Q: How can a nanobody grip a patch of acylphosphatase where charged helical side chains lie beside loops carrying aromatic and aliphatic ones?

A: In general it must cover the greasy groups while leaving the charges a partner or access to water. All structures and binding outcomes here are computed predictions, not measurements.

Q: The target, from Polyneoptera, is: MGVQDVPAAIVSAEFEVFGQVQGVYFTKYCRDLSLQLGIGGWVKNTKTGTIVGKMQGERPKIEQMVDWLSKTGSPGSKIDRCDFGNWEYLARQEFRGFSIRF

The starting nanobody is: QVQLQESGGGLVQAGESLRLSCAASGGTFSSLIMGWFRQAPGKEREFVASIGRDGSTTYAMDFVKGRFTISRDNSKNTLYLQMNSLKPEDTAVYYCAALVPYYSGRYVRPIDYWGQGTQVTVSS

Here is the predicted structure of the unmutated complex.
């Protein structure tokens, strides 16, 4: 018979955050929250003024990160939008933690 | 919206092969990220394999690598799992799953859809 309580899946996504998002510790807050949630990946500032990254983790934790990247961001940030793409189901996280890249 | 129905399960002997199918309806199949999961008695559901929208990128767990092949036929709205060299440890209910991509400019979470499962039993 069918399953009503589906388990968390490991998922992967890439993101780009648009707005007034650089110079407000966005990457630091992103890393700290990801580590707290057990999410692996990386984040960086772009030369065009956006924030990009890749995140992988259990589905409920990834959903919390989607909300943060889309709505909250770091104190002082103003998020215009966040694009997500390259969604995948994974066997395991490919990253052992979350890093800031330069 | 999206409905998934697995078929092709059954009872087989160790070393035999089996092909699972998952028919999809109620959406645009070619836009779906698809995967197979399984749940053995007394265990949590676990990921088996996944495939990207065009079928060119696949992932599989180490415990099935080389034995199971995931594929899709977008013209038939069907996902497949070819299972070779089956072992008693492969006994489980197998579930088809789809992940709807999140679109830019809309703040919408990805949505999982699940089939009801098909039983695979491998006897020694």

Numbering is sequential along each chain. Do the CDR3 replacements Y102F, R109L and D112L help or hurt?

A: The start has no reliable pose, so its contacts are unknown. They are predicted to hurt. The variant cannot be placed reliably either, so no contact explains why.

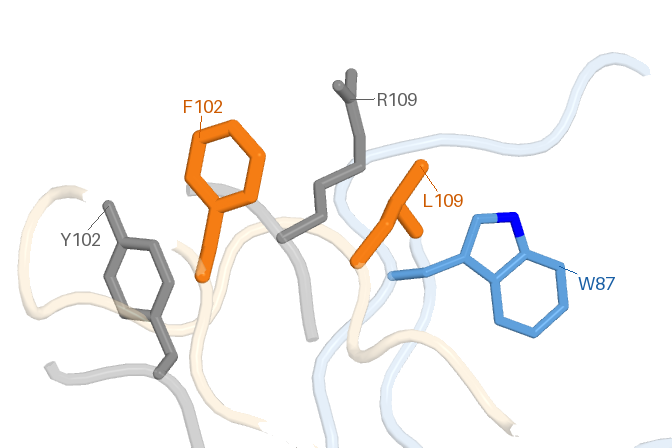
Y102F and R109L near target Trp87, with the old binder laid onto the new pose; old side chains are gray, new ones orange and target residues blue. Throughout, dashed lines are the polar contacts of just the one model drawn; the text goes by what most predictions agree on, which may be fewer bonds.

Q: How does Y59H, in CDR2, compare with the reference, meaning the best design so far?

A: Binder Tyr59 has no assignable contacts. The variant far outperforms the start in predicted binding and becomes the reference. His59 hydrogen-bonds to target Glu88 and rests against Leu90, suggesting that the smaller polar ring helps settle the binder on this loop.

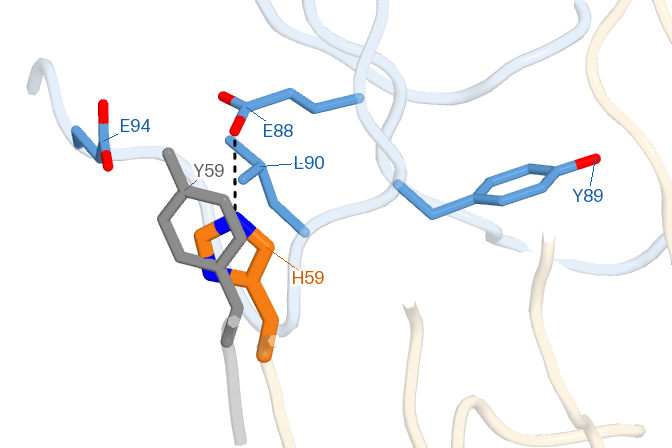
Y59H with target Glu88, Tyr89 and Leu90.

Q: Are M34F, S50Y and P110Y predicted to strengthen or weaken binding?

A: Binder Ser50 lies against target Tyr89 and hydrogen-bonds to its backbone. Met34 grazes that tyrosine, and Pro110 grazes target Arg59 and Glu63. Predicted binding weakens greatly, and the pose becomes uncertain. Three added aromatic rings may crowd the interface.

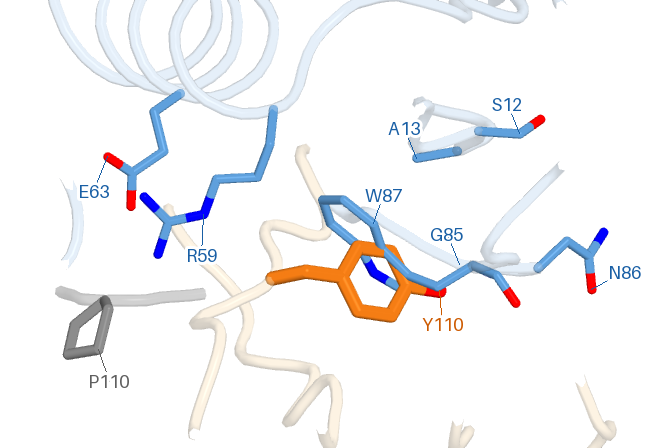
P110Y laid onto the earlier pose, near target Arg59, Glu63 and Trp87.

Q: Do Y107W, P110G and I111T help or hurt?

A: In CDR3, Tyr107 contacts target Lys71. Pro110 brushes target Arg59 and Glu63, while Ile111 presses on both and hydrogen-bonds to Glu63 through its backbone. The replacements hurt predicted binding badly, leaving no dependable pose. Glycine may loosen the loop, and threonine offers less nonpolar surface.

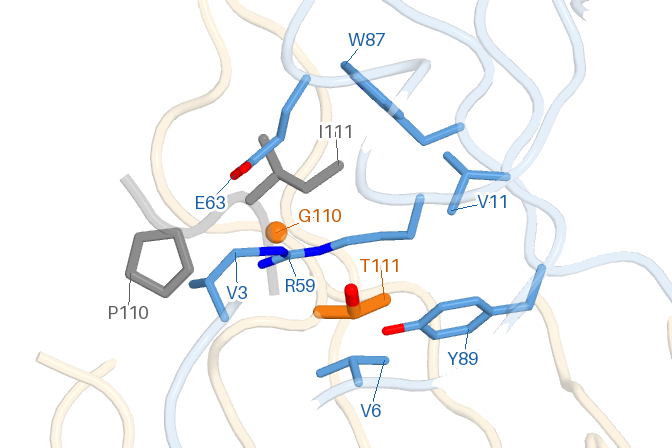
I111T and P110G laid onto the earlier pose, near target Arg59 and Glu63.

Q: How does the variant with L99F, P110M and D112Y compare?

A: Binder Leu99 nestles against target Val11, Trp87, Glu88 and Tyr89. Pro110 makes its light contacts, and Asp112 forms a salt bridge with target Arg59 and a hydrogen bond with Tyr89. Predicted affinity falls far short of the reference. No clear pose remains, perhaps because the charge pair is lost or phenylalanine fits poorly.

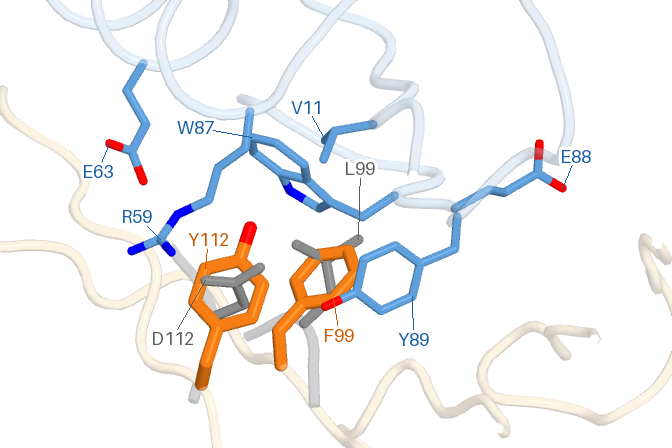
L99F and D112Y with target Arg59, Trp87 and Tyr89.

Q: Should P101L, R106G and I111K strengthen or weaken binding?

A: Binder Pro101 just reaches target Trp87, Arg106 has no steady partner, and Ile111 holds target Arg59 and Glu63. They are predicted to strengthen it, and all three carry forward. Leu101 now lies against Trp87, and Pro110 gains target Val66, although Lys111 only skims Arg59 and binder Arg45 loses target Pro7. Better coverage of the tryptophan is a plausible cause, but no replacement is isolated.

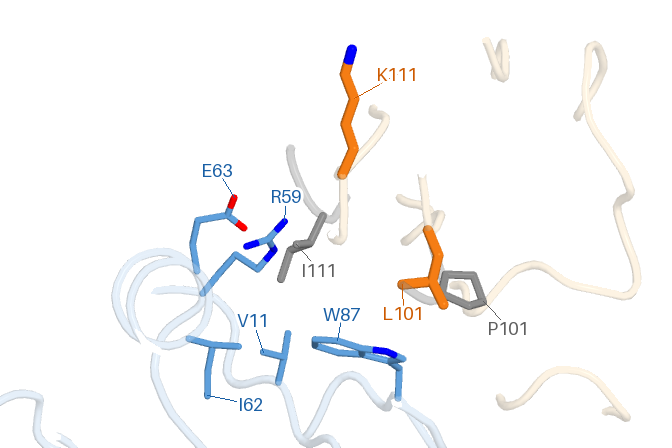
I111K and P101L with target Arg59, Glu63 and Trp87.

Q: Do A97S, A98L and P110F help or hurt?

A: Both binder alanines graze target Tyr89. Pro110 sits against target Arg59, Val66 and Trp87, its backbone hydrogen-bonded to Arg59. The set hurts greatly in the prediction. Ser97 still grazes Tyr89, Leu98 has no steady contact, and Phe110 spreads over target Val11, Arg59, Ile62, Glu63 and Trp87. However, binder Leu99 loses Trp87, and Tyr107 loses target Ser70 and Lys71. The new ring may gain contacts at its neighbours' expense.

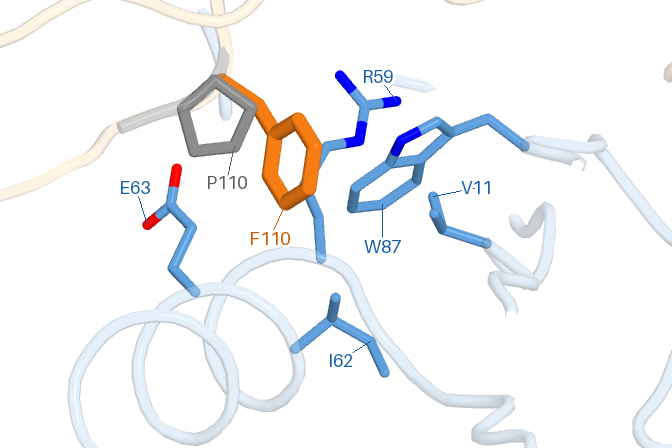
P110F with target Val11, Arg59 and Trp87, the old binder laid onto the new pose.

Q: Where do S50I, L99V and Y107S stand against the reference?

A: Binder Ser50 bonds to target Tyr89, and Leu99 contacts target Arg59, Trp87 and Tyr89. Tyr107 lies along target Val66, Asp67, Ser70 and Lys71, hydrogen-bonding to Asp67. The variant stands far below in predicted affinity, with no trustworthy pose. Serine probably cannot cover that helix, and the two β-branched side chains may also fit badly.

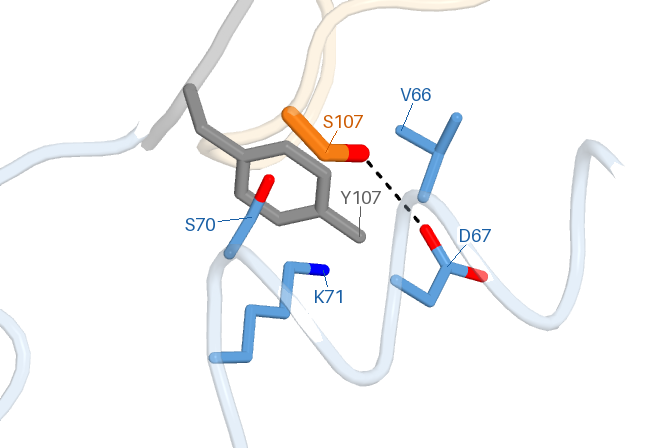
Y107S with target Val66, Asp67, Ser70 and Lys71.

Q: Is binding expected to be stronger or weaker with L99I, Y107I and D112T?

A: Binder Leu99 and Tyr107 have those same contacts, and Asp112 bonds to target Arg59 and Tyr89. Much weaker binding is expected, and the pose is unresolved. Losing both the ring on the helix and the salt bridge is a likely reason.

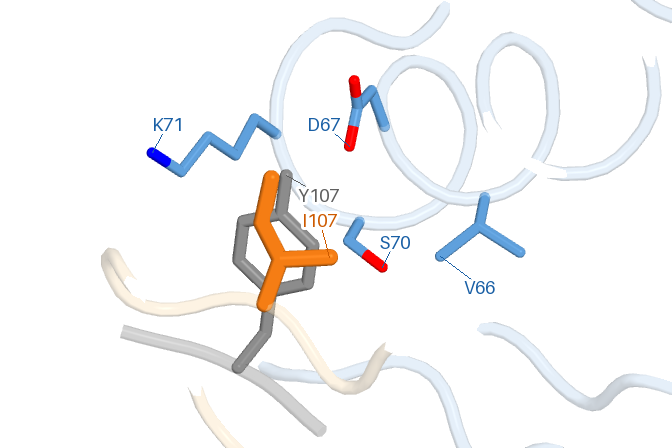
Y107I with target Val66, Asp67, Ser70 and Lys71.

Q: Does the reversal H59Y help or hurt?

A: Binder His59 hydrogen-bonds to target Glu88 and touches Leu90. The reversal is predicted to hurt. Tyr59 contacts target Leu90 and Ala91 without that bond, and binder Pro110 loses target Val66. In this background, the longer ring may seat the binder less well.

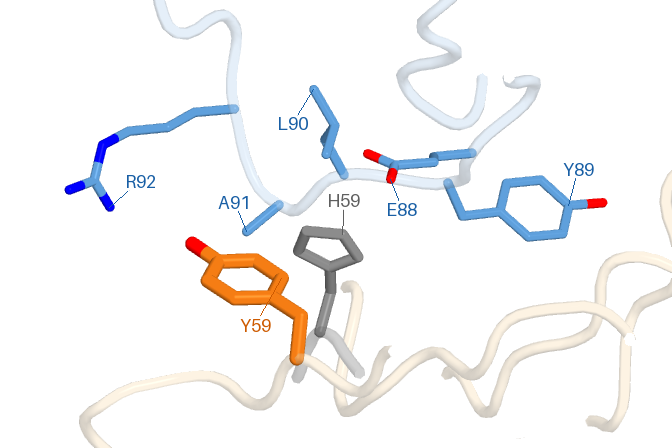
H59Y with target Glu88, Leu90 and Ala91.

Q: How do H59V, P110Y and D112Q compare with the reference?

A: Binder His59 meets target Glu88 and Leu90, Pro110 meets Arg59, Val66 and Trp87, and Asp112 pairs with Arg59. Computed binding falls far short, and the binder finds no definite position. Valine's side chain cannot hydrogen-bond, glutamine has no charge and tyrosine adds bulk; any of these could contribute.

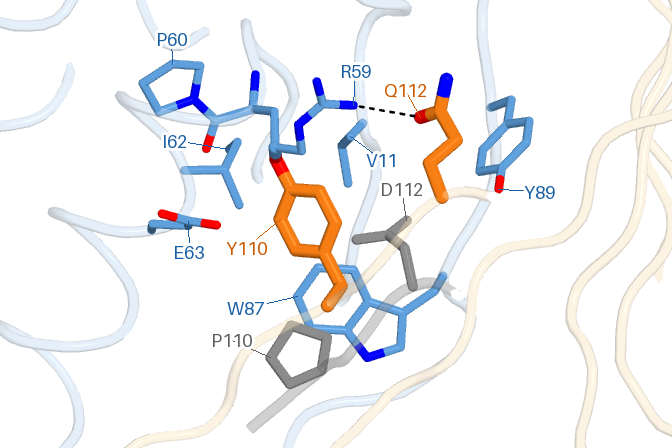
P110Y and D112Q with target Arg59, Trp87 and Tyr89.

Q: Would G35L, Y107H and R109Y strengthen or weaken binding?

A: Binder Gly35 grazes target Tyr89, Tyr107 covers the helix, and Arg109 forms a salt bridge with target Asp67. They are predicted to weaken it. Leu35 contacts Tyr89, but His107 holds only target Lys71, with a hydrogen bond, and Tyr109 has no steady partner. The pose shifts and framework contacts rearrange, possibly because both links to Asp67 are gone.

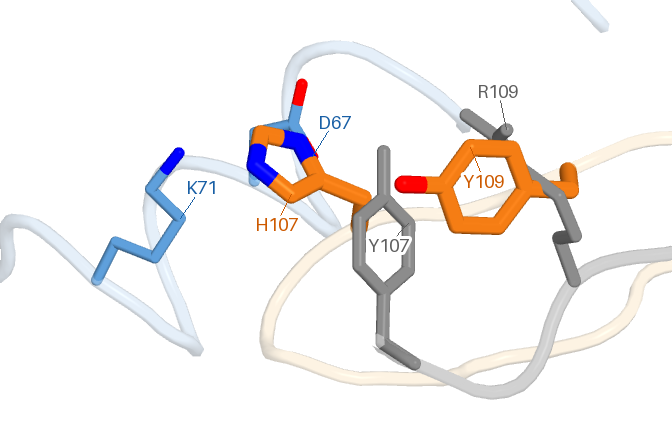
Y107H and R109Y with target Asp67 and Lys71, the old binder laid onto the new pose.

Q: Do S50G, Y102L and V108Y help or hurt?

A: Binder Ser50 bonds to target Tyr89's backbone, Tyr102 has no lasting contact, and Val108 brushes target Val66 and Phe84. They help predicted binding, and this variant becomes the reference. Gly50 only skims Tyr89, Leu102 and Tyr108 engage no more than their predecessors, and binder His59 loses its bond to target Glu88. The contacts do not explain the gain.

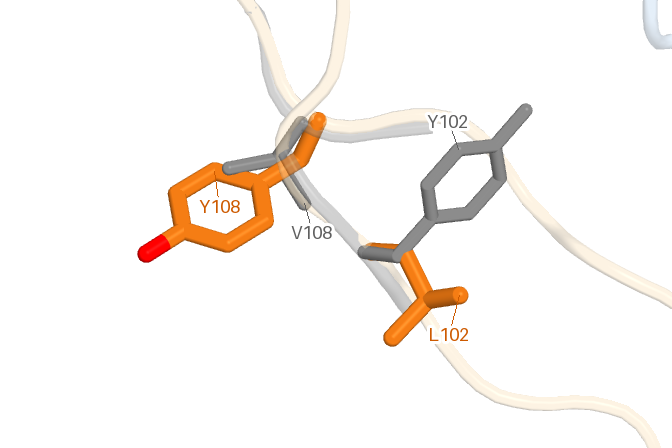
V108Y and Y102L, with no target residue close enough to draw.

Q: How does the variant with G50L, Y107A and K111P compare?

A: Binder Gly50 and Lys111 lightly touch target Tyr89 and Arg59 respectively, while Tyr107 spans the helix. Predicted affinity falls far below the reference, without a credible pose. Alanine removes the ring, leucine may crowd position 50, and proline may distort CDR3.

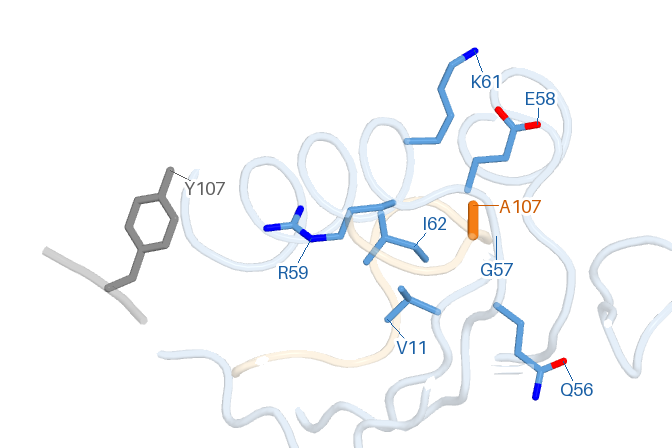
Y107A laid onto the earlier pose, with target Val11, Arg59 and Ile62.

Q: Are A97G, A98L and R109N predicted to strengthen or weaken binding?

A: The binder alanines graze target Tyr89, and Arg109 pairs with target Asp67. Predicted binding weakens sharply. Gly97 loses contact and Leu98 gains a backbone hydrogen bond to Tyr89, while Asn109 merely brushes target Glu63 and Val66. Among other rearrangements, binder Ile33 loses Tyr89. The missing salt bridge may matter, as may bulk at position 98.

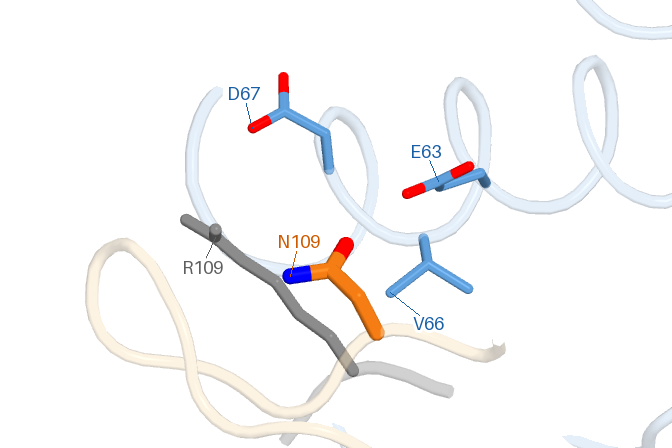
R109N with target Glu63, Val66 and Asp67.

Q: Do I33P, P110L and D112E help or hurt?

A: Binder Ile33 covers target Trp87 through Tyr89, Pro110 contacts Arg59, Val66 and Trp87, and Asp112 pairs with Arg59. They do neither: predicted binding is about level, so the reference stays. Pro33 keeps Trp87, Leu110 contacts target Arg59, Glu63 and Trp87, and Glu112 retains the salt bridge and bonds to Tyr89. Binder Tyr107 loses target Asp67 and Ser70, but new hydrogen bonds to target Glu88 and Lys71 may compensate.

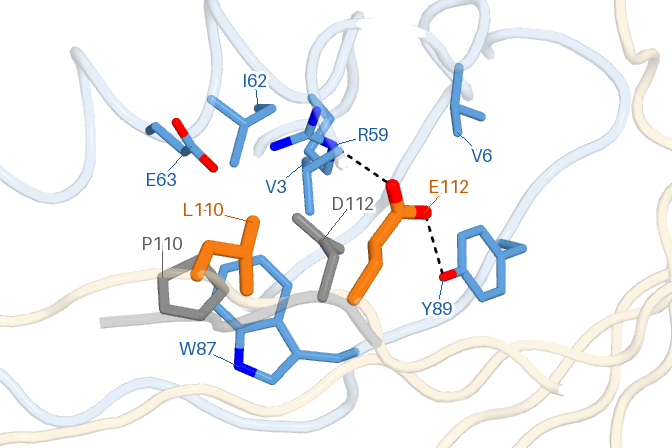
P110L and D112E with target Arg59, Glu63, Trp87 and Tyr89.

Q: How do M34L, T57S and H59Y compare with the reference?

A: Binder Met34 and Thr57 graze target Tyr89 and Glu88 respectively, and His59 rests on target Leu90. Predicted affinity closely matches the reference, which is retained. The light contacts persist, and Tyr59 touches Leu90 and hydrogen-bonds to Glu88. Tyrosine's cost here therefore seems to depend on its surroundings.

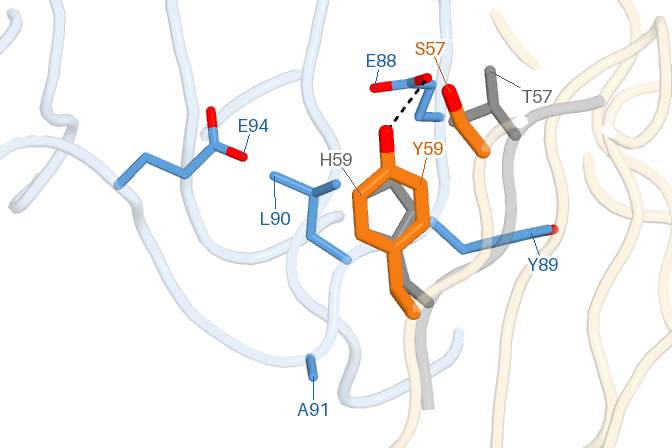
H59Y and T57S with target Glu88, Tyr89 and Leu90.

Q: Which design is best overall?

A: The one carrying Y59H, P101L, R106G, I111K, S50G, Y102L and V108Y. Its interface is confidently modelled, and its predicted binding is far better than the start's.

Its sequence is: QVQLQESGGGLVQAGESLRLSCAASGGTFSSLIMGWFRQAPGKEREFVAGIGRDGSTTHAMDFVKGRFTISRDNSKNTLYLQMNSLKPEDTAVYYCAALVLLYSGGYYRPKDYWGQGTQVTVSS

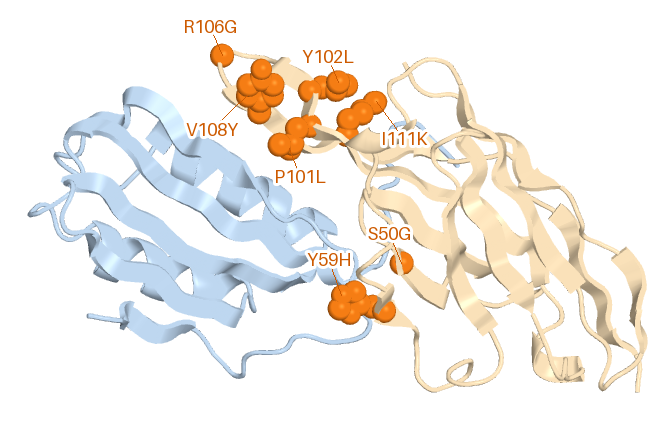
The final complex, with the target pale blue, the binder pale orange and side chains that differ from the start as orange spheres.

Q: What does this target want from a binder?

A: The predictions favor nonpolar cover for the target loop from Trp87 to Ala91, supplied by binder Ile33, Leu99 and Leu101 with framework Phe37, Phe47 and Met61. Beside target Leu90, histidine is the safer choice at binder position 59, the only preference isolated by single replacements.

On the helical side, they favor binder Tyr107 lying across target Val66, Asp67, Ser70 and Lys71, with Pro110 against Arg59 and Trp87. They also favor matched charges: binder Arg109 with target Asp67, aspartate or glutamate at binder 112 with target Arg59, and binder Asp62 with target Arg92.

They disfavor bulky residues at binder 50 and 98, aromatic rings at 110 (where leucine is tolerated in one combination), replacing Tyr107, and removing the charge at 109 or 112. These warnings come from combined replacements, so each remains an inference.